The target is HxlR, an HTH-type transcriptional activator from Bacillota.

Target sequence: MMAKLHYQEGDCPVLAVQNLIAGKWKLPILSQLSKGTKRFNELQKLLPDISQGILTHQLRELEQDGLVHREVYKEVPPKVEYSLTGIGQSFIPVLQVVCDWGKDYLKNQLKS

Starting nanobody, numbered sequentially along the chain: EVQLVESGGGLVQAGGSLRLSCVASGITSLSIEMAWYRQPPGNERDWVATILDDTLYYADSVKGRFTVSRDNAKNTLYLQMNSLEPEDTATYYCWDDYHEIWGQGTLVTVSS

In silico complex, binder last:
């Protein structure tokens, strides 16, 4: 079981955010979910290099940290979907800034 | 290519047990969402059970009698069927949600 976000008074807020979104895939997952609710297999197809086990763990951590909501619809057969929570939605403007910065960074790397 | 092959069907008396297997080939691990369906003679294919990661879902008609499980090392999905009744007579099919494929089916006949 992975540790929950842990911080104390005086801790750097940037470190707290880093711990919240840690891992290679959390930002890409949040980006996809910002575009709408997705099933597991839809996310996996949209992120083709991610392994099934890694996606499972990343989604579980995002749910435990309150950024992603997992909903089970009691249909026959059942349907399970993932979406952003209110807190997860509030992170999207931050993600956009990260994307904009990343575009500039990647453009500079390609000049070499 | 990805293929599903069911086995373990046969003739069994009411009250008996059978264990069905679904072996997946052409992949390195079972998809996160797998399911069992059945088609009684002359009827439509009905949902039986779903395994989504570690969460198990069952149709009301089989709840408490059937158990779905997986063995990722063998790429095999199982359906343990206990307390079988004549109404459980059907061809049982394995479903892979990610690849959207069915197996060929295995016939289960429950005699009184």
């Amino acid at each position: 079981m992975m540790a929950k976000l842990h911080y104390q008074e005086g801790d750097c807020p940037v470190l707290a955010v880093q711990n919240l979104i840690a891992g290679k895939w959390k930002l890409p997952i949040l980006s996809q979910l910002s575009k709408g609710t997705k099933r597991f297999n839809e996310l996996q197809k949209l992120l083709p290099d991610i392994s099934q086990g890694i996606l499972t763990h990343q989604l579980r951590e995002l749910e435990q940290d309150g950024l992603v909501h997992r909903e089970v619809y009691k249909e026959v057969p059942p349907k399970v979907e993932y979406s952003l929570t209110g807190i997860g939605q509030s992170f999207i403007p931050v993600l956009q800034v990260v994307c904009d910065w990343g575009k500039d960074y990647l453009k500079n790397q390609l000049k070499s | 290519e990805v293929q599903l092959v069911e086995s373990g069907g046969g003739l069994v008396q009411a009250g008996g047990s059978l264990r069905l297997s679904c072996v997946a080939s052409g992949i390195t691990s079972l998809s996160i969402e797998m399911a069992w369906y059945r088609q009684p003679p002359g009827n439509e294919r009905d949902w039986v059970a779903t395994i989504l990661d570690d969460t198990l879902y069952y149709a009301d008609s089989v709840k408490g009698r059937f158990t779905v499980s997986r063995d990722n090392a063998k790429n095999t999905l199982y359906l343990q069927m206990n307390s079988l009744e004549p109404e459980d007579t059907a061809t049982y099919y394995c479903w892979d949600d990610y690849h959207e494929i069915w197996g060929q089916g295995t016939l289960v006949t429950v005699s009184s």

All structures and binding effects described here are inferred by computation, and none has been observed in an experiment.

## Step 1: S31T and Y57F

If S31T in CDR1 and Y57F in CDR2 are introduced together, the predicted verdict for binding is improvement. The starting nanobody has no reliable placement on the target, so there are no earlier contacts to compare. In the new model, the binder's T31 only grazes target Q52, while its F57 rests against target V72 and P78.

Removing tyrosine's hydroxyl leaves a nonpolar ring, which plausibly suits a surface of valine and proline. The two substitutions arrive together, however, so neither can be given the credit. Both are carried forward.

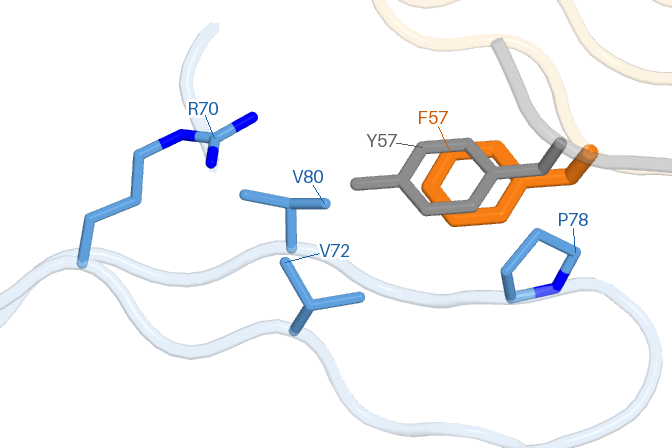
Y57F is shown near target R70, V72, P78 and V80, with the old side chain in gray, the new one in orange and target residues in blue. Here and below, any dashes link polar atoms that lie close in one sampled model; the text counts only contacts that most of the models share.

## Step 2: F57I

Following F57I, the complex shows essentially unchanged predicted binding. The binder's phenylalanine lies against both V72 and P78 of the target, whereas isoleucine keeps only the contact with P78. A smaller hydrophobic side chain seems adequate in this setting, even without reaching V72. It offers no advantage, so F57 stays.

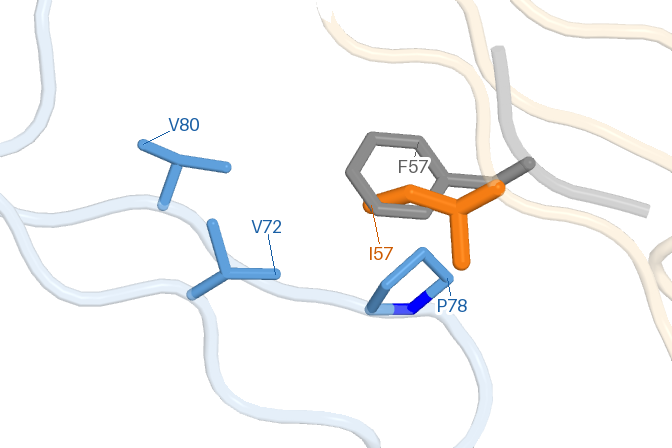
F57I is shown with target V72, P78 and V80.

## Step 3: T50V

Taken on its own, T50V in CDR2 appears to disfavor binding in the model. The binder's T50 makes only a glancing contact with target P78, and with valine there the nanobody can no longer be placed with confidence.

Valine has nearly the shape of threonine, with a methyl group in place of the hydroxyl, and might seem a good neighbor for proline. The faint original contact does not explain the loss, though the hydroxyl may have a role within the nanobody itself. T50 is retained.

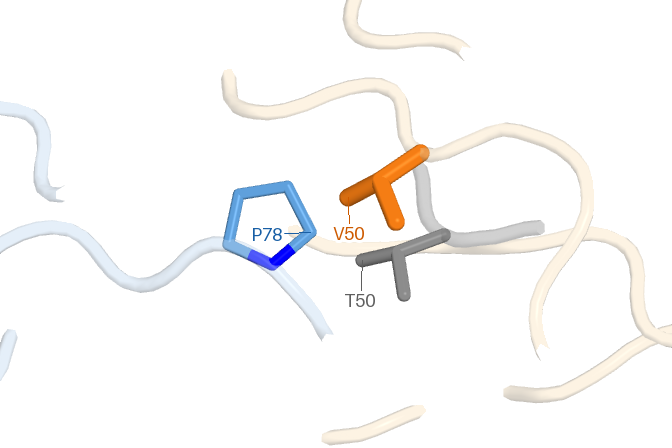
T50V is shown beside target P78.

## Step 4: L30A and Y98F

The predicted outcome for L30A in CDR1 and Y98F in CDR3, compared with the best design so far, is a large loss. Beforehand, the binder's L30 forms a backbone hydrogen bond to target Q52. Its Y98 lies against target N41, Q44 and K45, all in a helical region, and has a backbone hydrogen bond to K45. The variant has no dependable pose.

Both new residues still have the backbone groups for those bonds, so any explanation probably starts with the side chains. Alanine may give the loop less support, and phenylalanine lacks a hydroxyl that could suit polar surroundings. Their effects cannot be separated, and neither is kept.

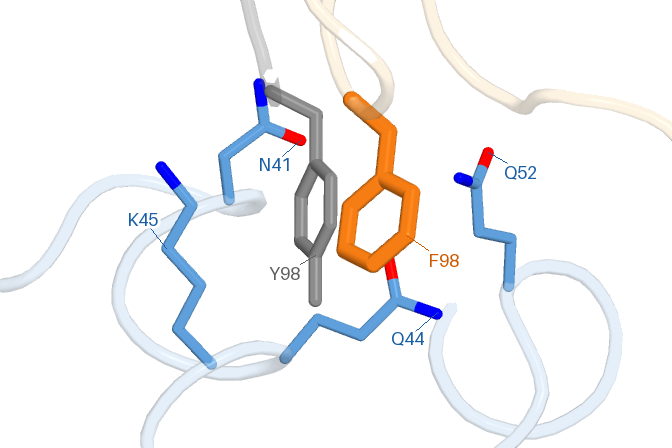
Y98F is shown with target N41, Q44, K45 and Q52.

## Step 5: D97E and Y98F

Due to D97E and Y98F, both in CDR3, the modelled interaction is undermined. In the best design so far, the binder's D97 forms a salt bridge with target R39 and a hydrogen bond to target N41, next to where Y98 meets N41, Q44 and K45. With both replaced, the binding arrangement becomes uncertain.

Glutamate preserves the negative charge but carries it one carbon farther out, which could spoil the fit to R39 and N41. Y98F is also a suspect, since it appears in this loss and the previous one, but it is not isolated in either. The pair is discarded.

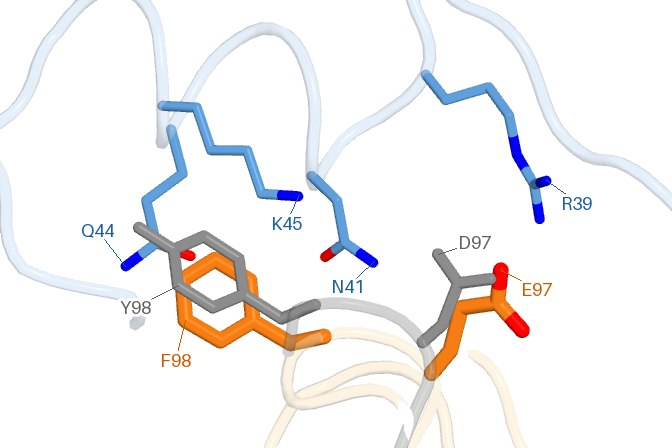
D97E and Y98F are shown with target R39, N41, Q44 and K45.

## Step 6: L52I

If L52I is introduced in CDR2, binding is expected to improve. The binder's leucine touches V80 in a target strand, and isoleucine keeps that contact while also reaching the adjacent K79. Nearby, the binder's T50 now settles against target P78.

The two side chains are equal in size and similarly hydrophobic, but isoleucine branches closer to the backbone. That shape seems to seat CDR2 more snugly along this stretch of the target. I52 joins T31 and F57 in the best design so far.

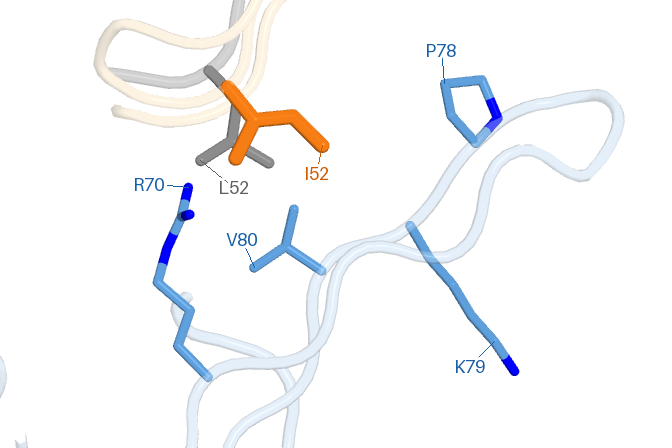
L52I is shown with target R70, P78, K79 and V80.

## Step 7: Y98E

Following Y98E, the complex shows severely impaired predicted binding. The binder's tyrosine covers target N41, Q44 and K45, whereas the glutamate variant yields no trustworthy placement.

An acid near target K45 might look like an opportunity for a salt bridge. But glutamate gives up the broad ring that can lie along those side chains, and its charge is costly to take out of water. This single substitution suggests that the surface tyrosine offers matters more here than an opposite charge. Y98 stays.

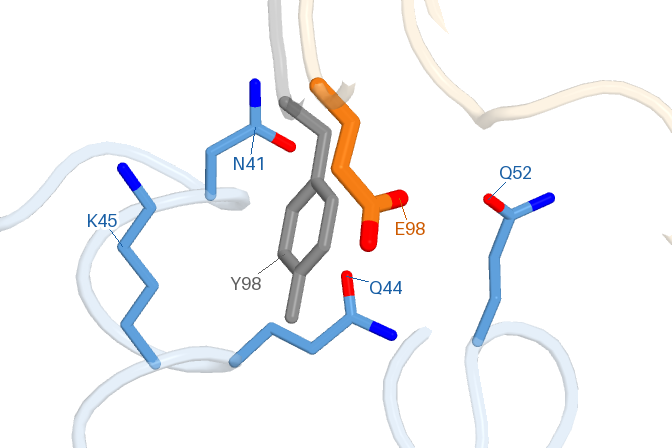
Y98E is shown with target N41, Q44, K45 and Q52.

## Step 8: I32L and D97Y

Taken together, I32L in CDR1 and D97Y in CDR3 appear in the prediction to disfavor binding strongly. The binder's I32 sits against target F40 and Q52 and makes a backbone hydrogen bond to Q52, while its D97 engages target R39 and N41. After the substitutions, the model cannot settle on a pose.

Tyrosine cannot replace the salt bridge and needs much more room than aspartate. Leucine alters the shape presented to target F40. This step alone cannot divide the blame, and neither substitution is carried forward.

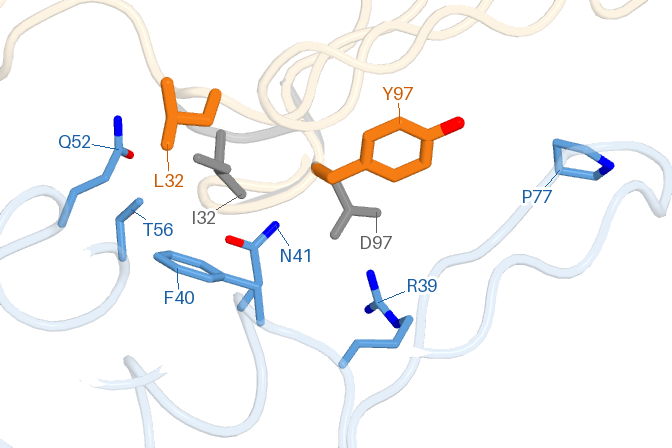
D97Y and I32L are shown with the variant laid onto the earlier design's pose, near target R39, F40, N41, Q52, T56 and P77.

## Step 9: I32L

The computed outcome for I32L alone, relative to the best design so far, is a loss. Leucine touches target F40 and Q52 just as isoleucine does, and the backbone hydrogen bond to Q52 survives. The contacts therefore do not explain the decline, which may reflect a subtler mismatch in shape.

The loss is milder than in step 8 and the pose holds, suggesting that D97Y did additional harm there. The binder keeps I32.

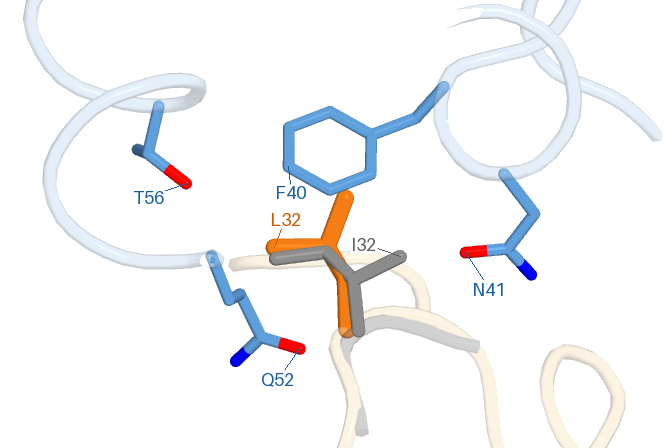
I32L is shown with target F40, N41, Q52 and T56.

## Step 10: S29G

With S29G in CDR1, the predicted interaction is largely undisturbed. The binder's serine just brushes target Q52, and glycine makes no consistent contact with the target. This side chain appears to sit at the edge of the interface and contribute little. With nothing gained, S29 remains.

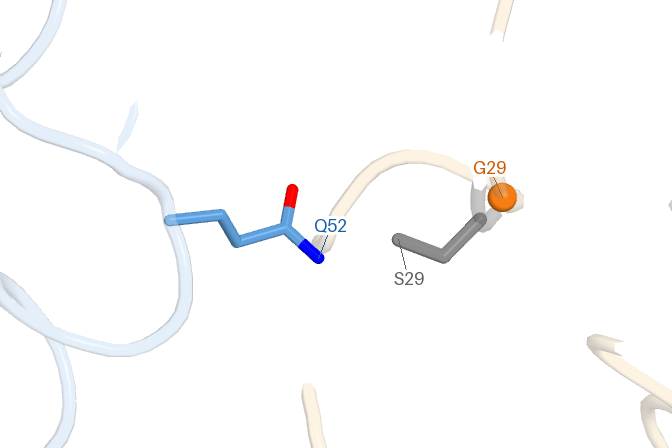
S29G is shown near target Q52.

## Step 11: T31V

If T31V is introduced, the predicted verdict for binding is impairment. Threonine and valine both make only marginal contact with target Q52, so the contacts offer no clear cause. One possibility is that this lightly engaged binder position faces water, where a hydroxyl is more comfortable than a methyl group. As at binder position 50, threonine is kept over valine.

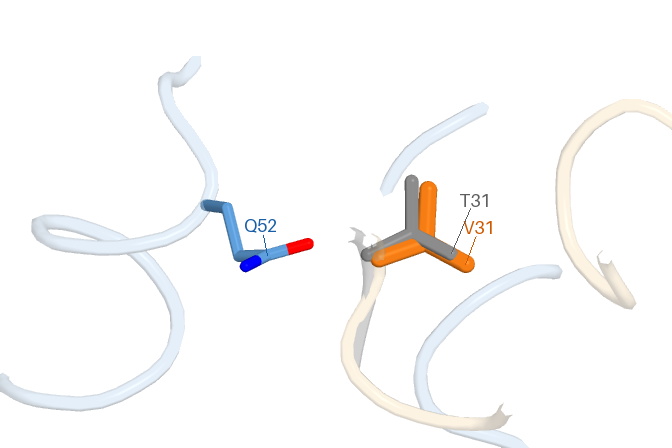
T31V is shown near target Q52.

## Step 12: D53E and T55L

Following D53E and T55L in CDR2, the complex shows improved binding in the model. The binder's E53 preserves the salt bridge that aspartate made with target R60. At binder position 55, threonine's hydrogen bond to target R70 gives way to leucine resting on target V72. The binder's F57 also gains a contact with target K74.

Leucine may extend the hydrophobic patch that F57 forms over V72, while glutamate keeps the charge with a longer reach. Either could account for the gain. Both become part of the best design so far.

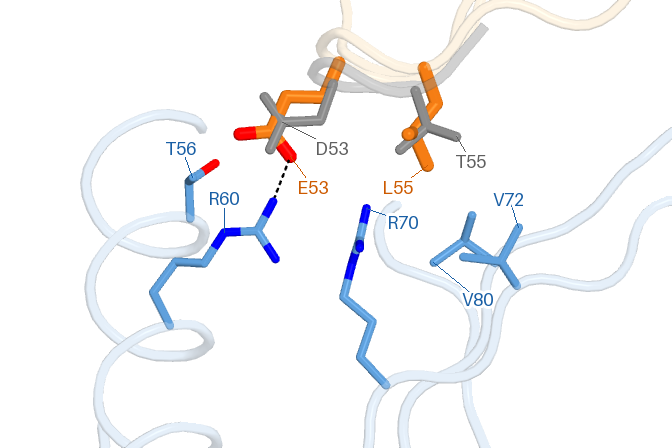
D53E and T55L are shown with target T56, R60, R70, V72 and V80.

## Step 13: F57N

By itself, F57N is predicted to weaken binding sharply. The binder's phenylalanine now spans target V72, K74 and P78, but asparagine reaches only P78.

Isoleucine also touched only P78 in step 2, with no evident penalty, so reduced reach is probably not the whole explanation. Asparagine additionally puts a polar amide against a surface with little to offer it in hydrogen bonds. F57 is retained.

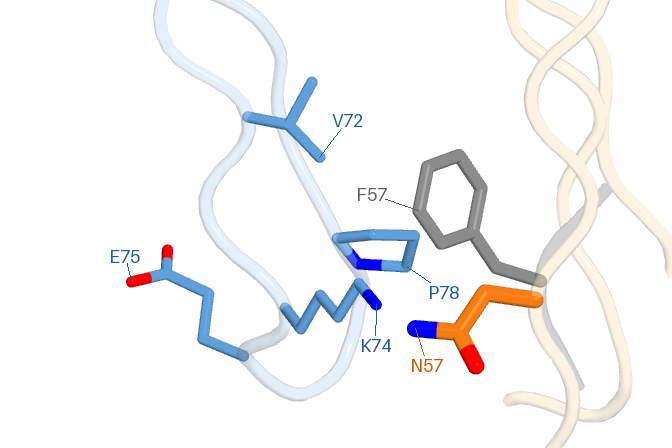
F57N is shown with target V72, K74, E75 and P78.

## Step 14: F57L

The expected outcome for F57L, measured against the best design so far, is a loss. Leucine holds on to target P78 but gives up V72 and K74, and the binder's I52 loses its contact with target K79.

The penalty is smaller than with asparagine, consistent with a preference for nonpolar side chains. Why isoleucine was tolerated and leucine is not remains unclear: their shapes differ, and the surrounding CDR2 has changed since step 2. Phenylalanine stays.

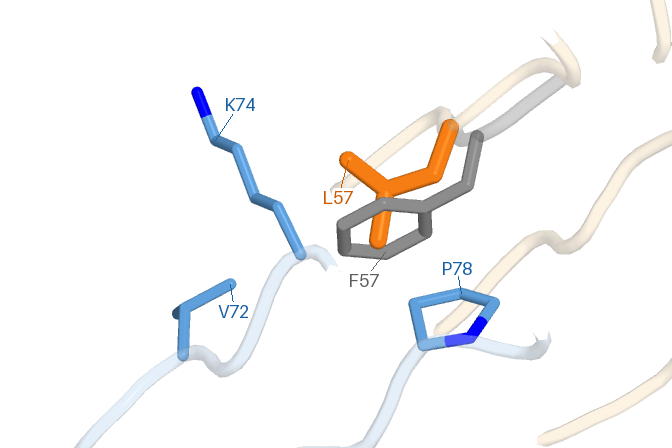
F57L is shown with target V72, K74 and P78.

## Step 15: L30H

Due to L30H, the predicted interaction is weakened. The binder's L30 makes a backbone hydrogen bond to target Q52, whereas histidine is left with only a slight touch on that residue. A side chain can influence where its own backbone sits, and leucine may help hold CDR1 in position for this bond. L30 is kept.

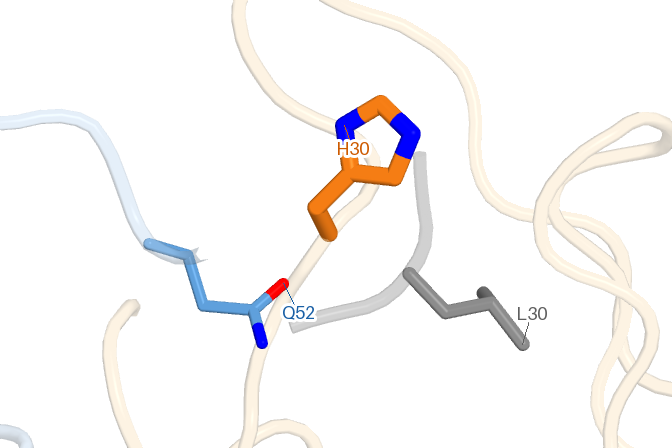
L30H is shown near target Q52.

## Step 16: D97K

If D97K is introduced, binding is predicted to suffer a large impairment. The binder's aspartate pairs with target R39 and hydrogen bonds to N41. Lysine loses both interactions and brings a positive charge close to R39, and the neighboring Y98 loses its backbone hydrogen bond to target K45.

Elsewhere, the binder's E53 gains a hydrogen bond to target Y82 and its L55 meets target R70, but these do not compensate. Replacing attraction with repulsion is the likely cause of the loss. D97 stays.

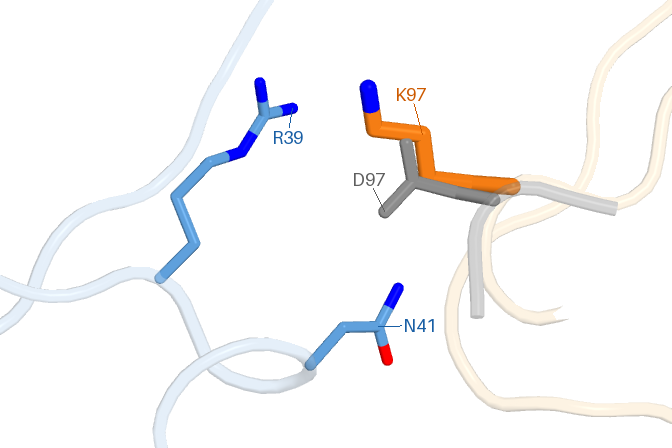
D97K is shown with target R39 and N41.

## Step 17: I32M

Following I32M, the complex shows improved predicted binding. Like isoleucine, methionine lies against target F40 and Q52 and keeps the backbone hydrogen bond to Q52. The contacts that change are in CDR2. The binder's I52 now reaches target P78, and its E53 meets target F40 and hydrogen bonds to Y82. In exchange, E53 gives up its salt bridge with target R60, and F57 leaves target K74.

Methionine is unbranched and flexible, and its sulfur often sits well beside aromatic rings. It may adapt to F40 in a way that lets the nanobody settle slightly differently. Since leucine touched the same residues and fared worse, shape seems to matter beyond hydrophobicity. M32 is carried forward.

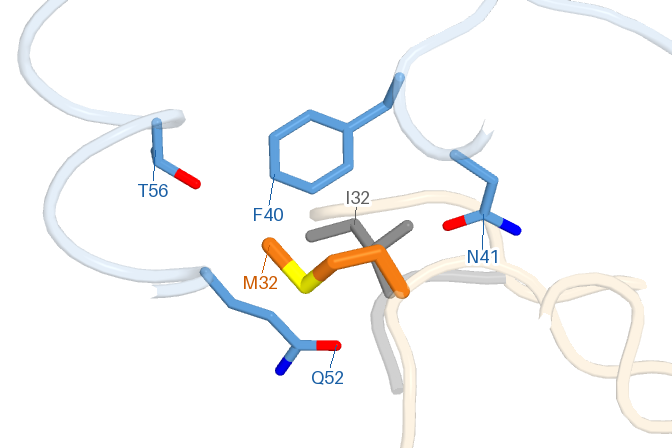
I32M is shown with target F40, N41, Q52 and T56.

## The resulting design and what HxlR favors

The best design overall carries S31T, I32M, L52I, D53E, T55L and Y57F. It is predicted to bind far better than the starting nanobody, and its interface is modelled with confidence.

Final sequence: EVQLVESGGGLVQAGGSLRLSCVASGITSLTMEMAWYRQPPGNERDWVATIIEDLLFYADSVKGRFTVSRDNAKNTLYLQMNSLEPEDTATYYCWDDYHEIWGQGTLVTVSS

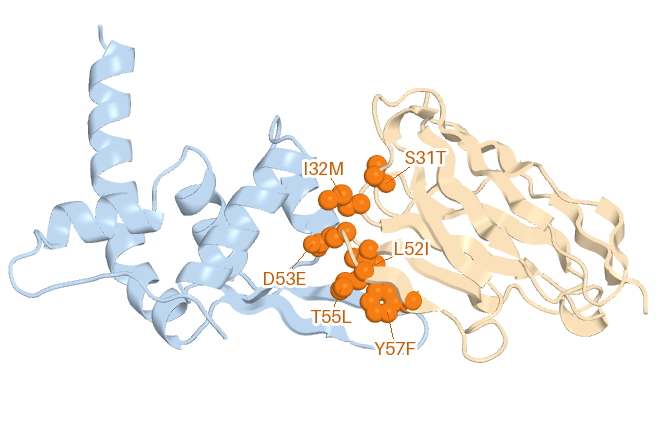
The whole final complex is shown with the target in pale blue, the binder in pale orange and the side chains that differ from the start as orange spheres.

The predictions favor a hydrophobic binder surface over the target's strands and loop from V72 to V80. Isoleucine at binder position 52 covers P78, K79 and V80, phenylalanine at 57 covers V72 and P78, and leucine at 55 adds to the contact with V72. The binder's T50 rests on P78, and its framework W47, never varied, lies across V76, P77 and P78.

Around target F40 and Q52, they favor methionine at binder position 32 and leucine at 30, each with a backbone hydrogen bond to Q52. Against target N41, Q44 and K45, they favor keeping tyrosine at 98.

The target's basic residues are met by binder acids: E33 and D97 pair with R39, E53 and D54 with R70, and E100 with K45. The case for D97 is the strongest, and E33, D54 and E100 were not tested.

The predictions argue against a positive charge at binder position 97 and probably a bulky ring there too. They also disfavor glutamate at 98, asparagine or leucine at 57, histidine at 30, leucine at 32, and valine in place of threonine at 31 or 50. What they favor on HxlR is nonpolar side chains of well-matched shape, bordered by acids that reach the target's arginines and lysine.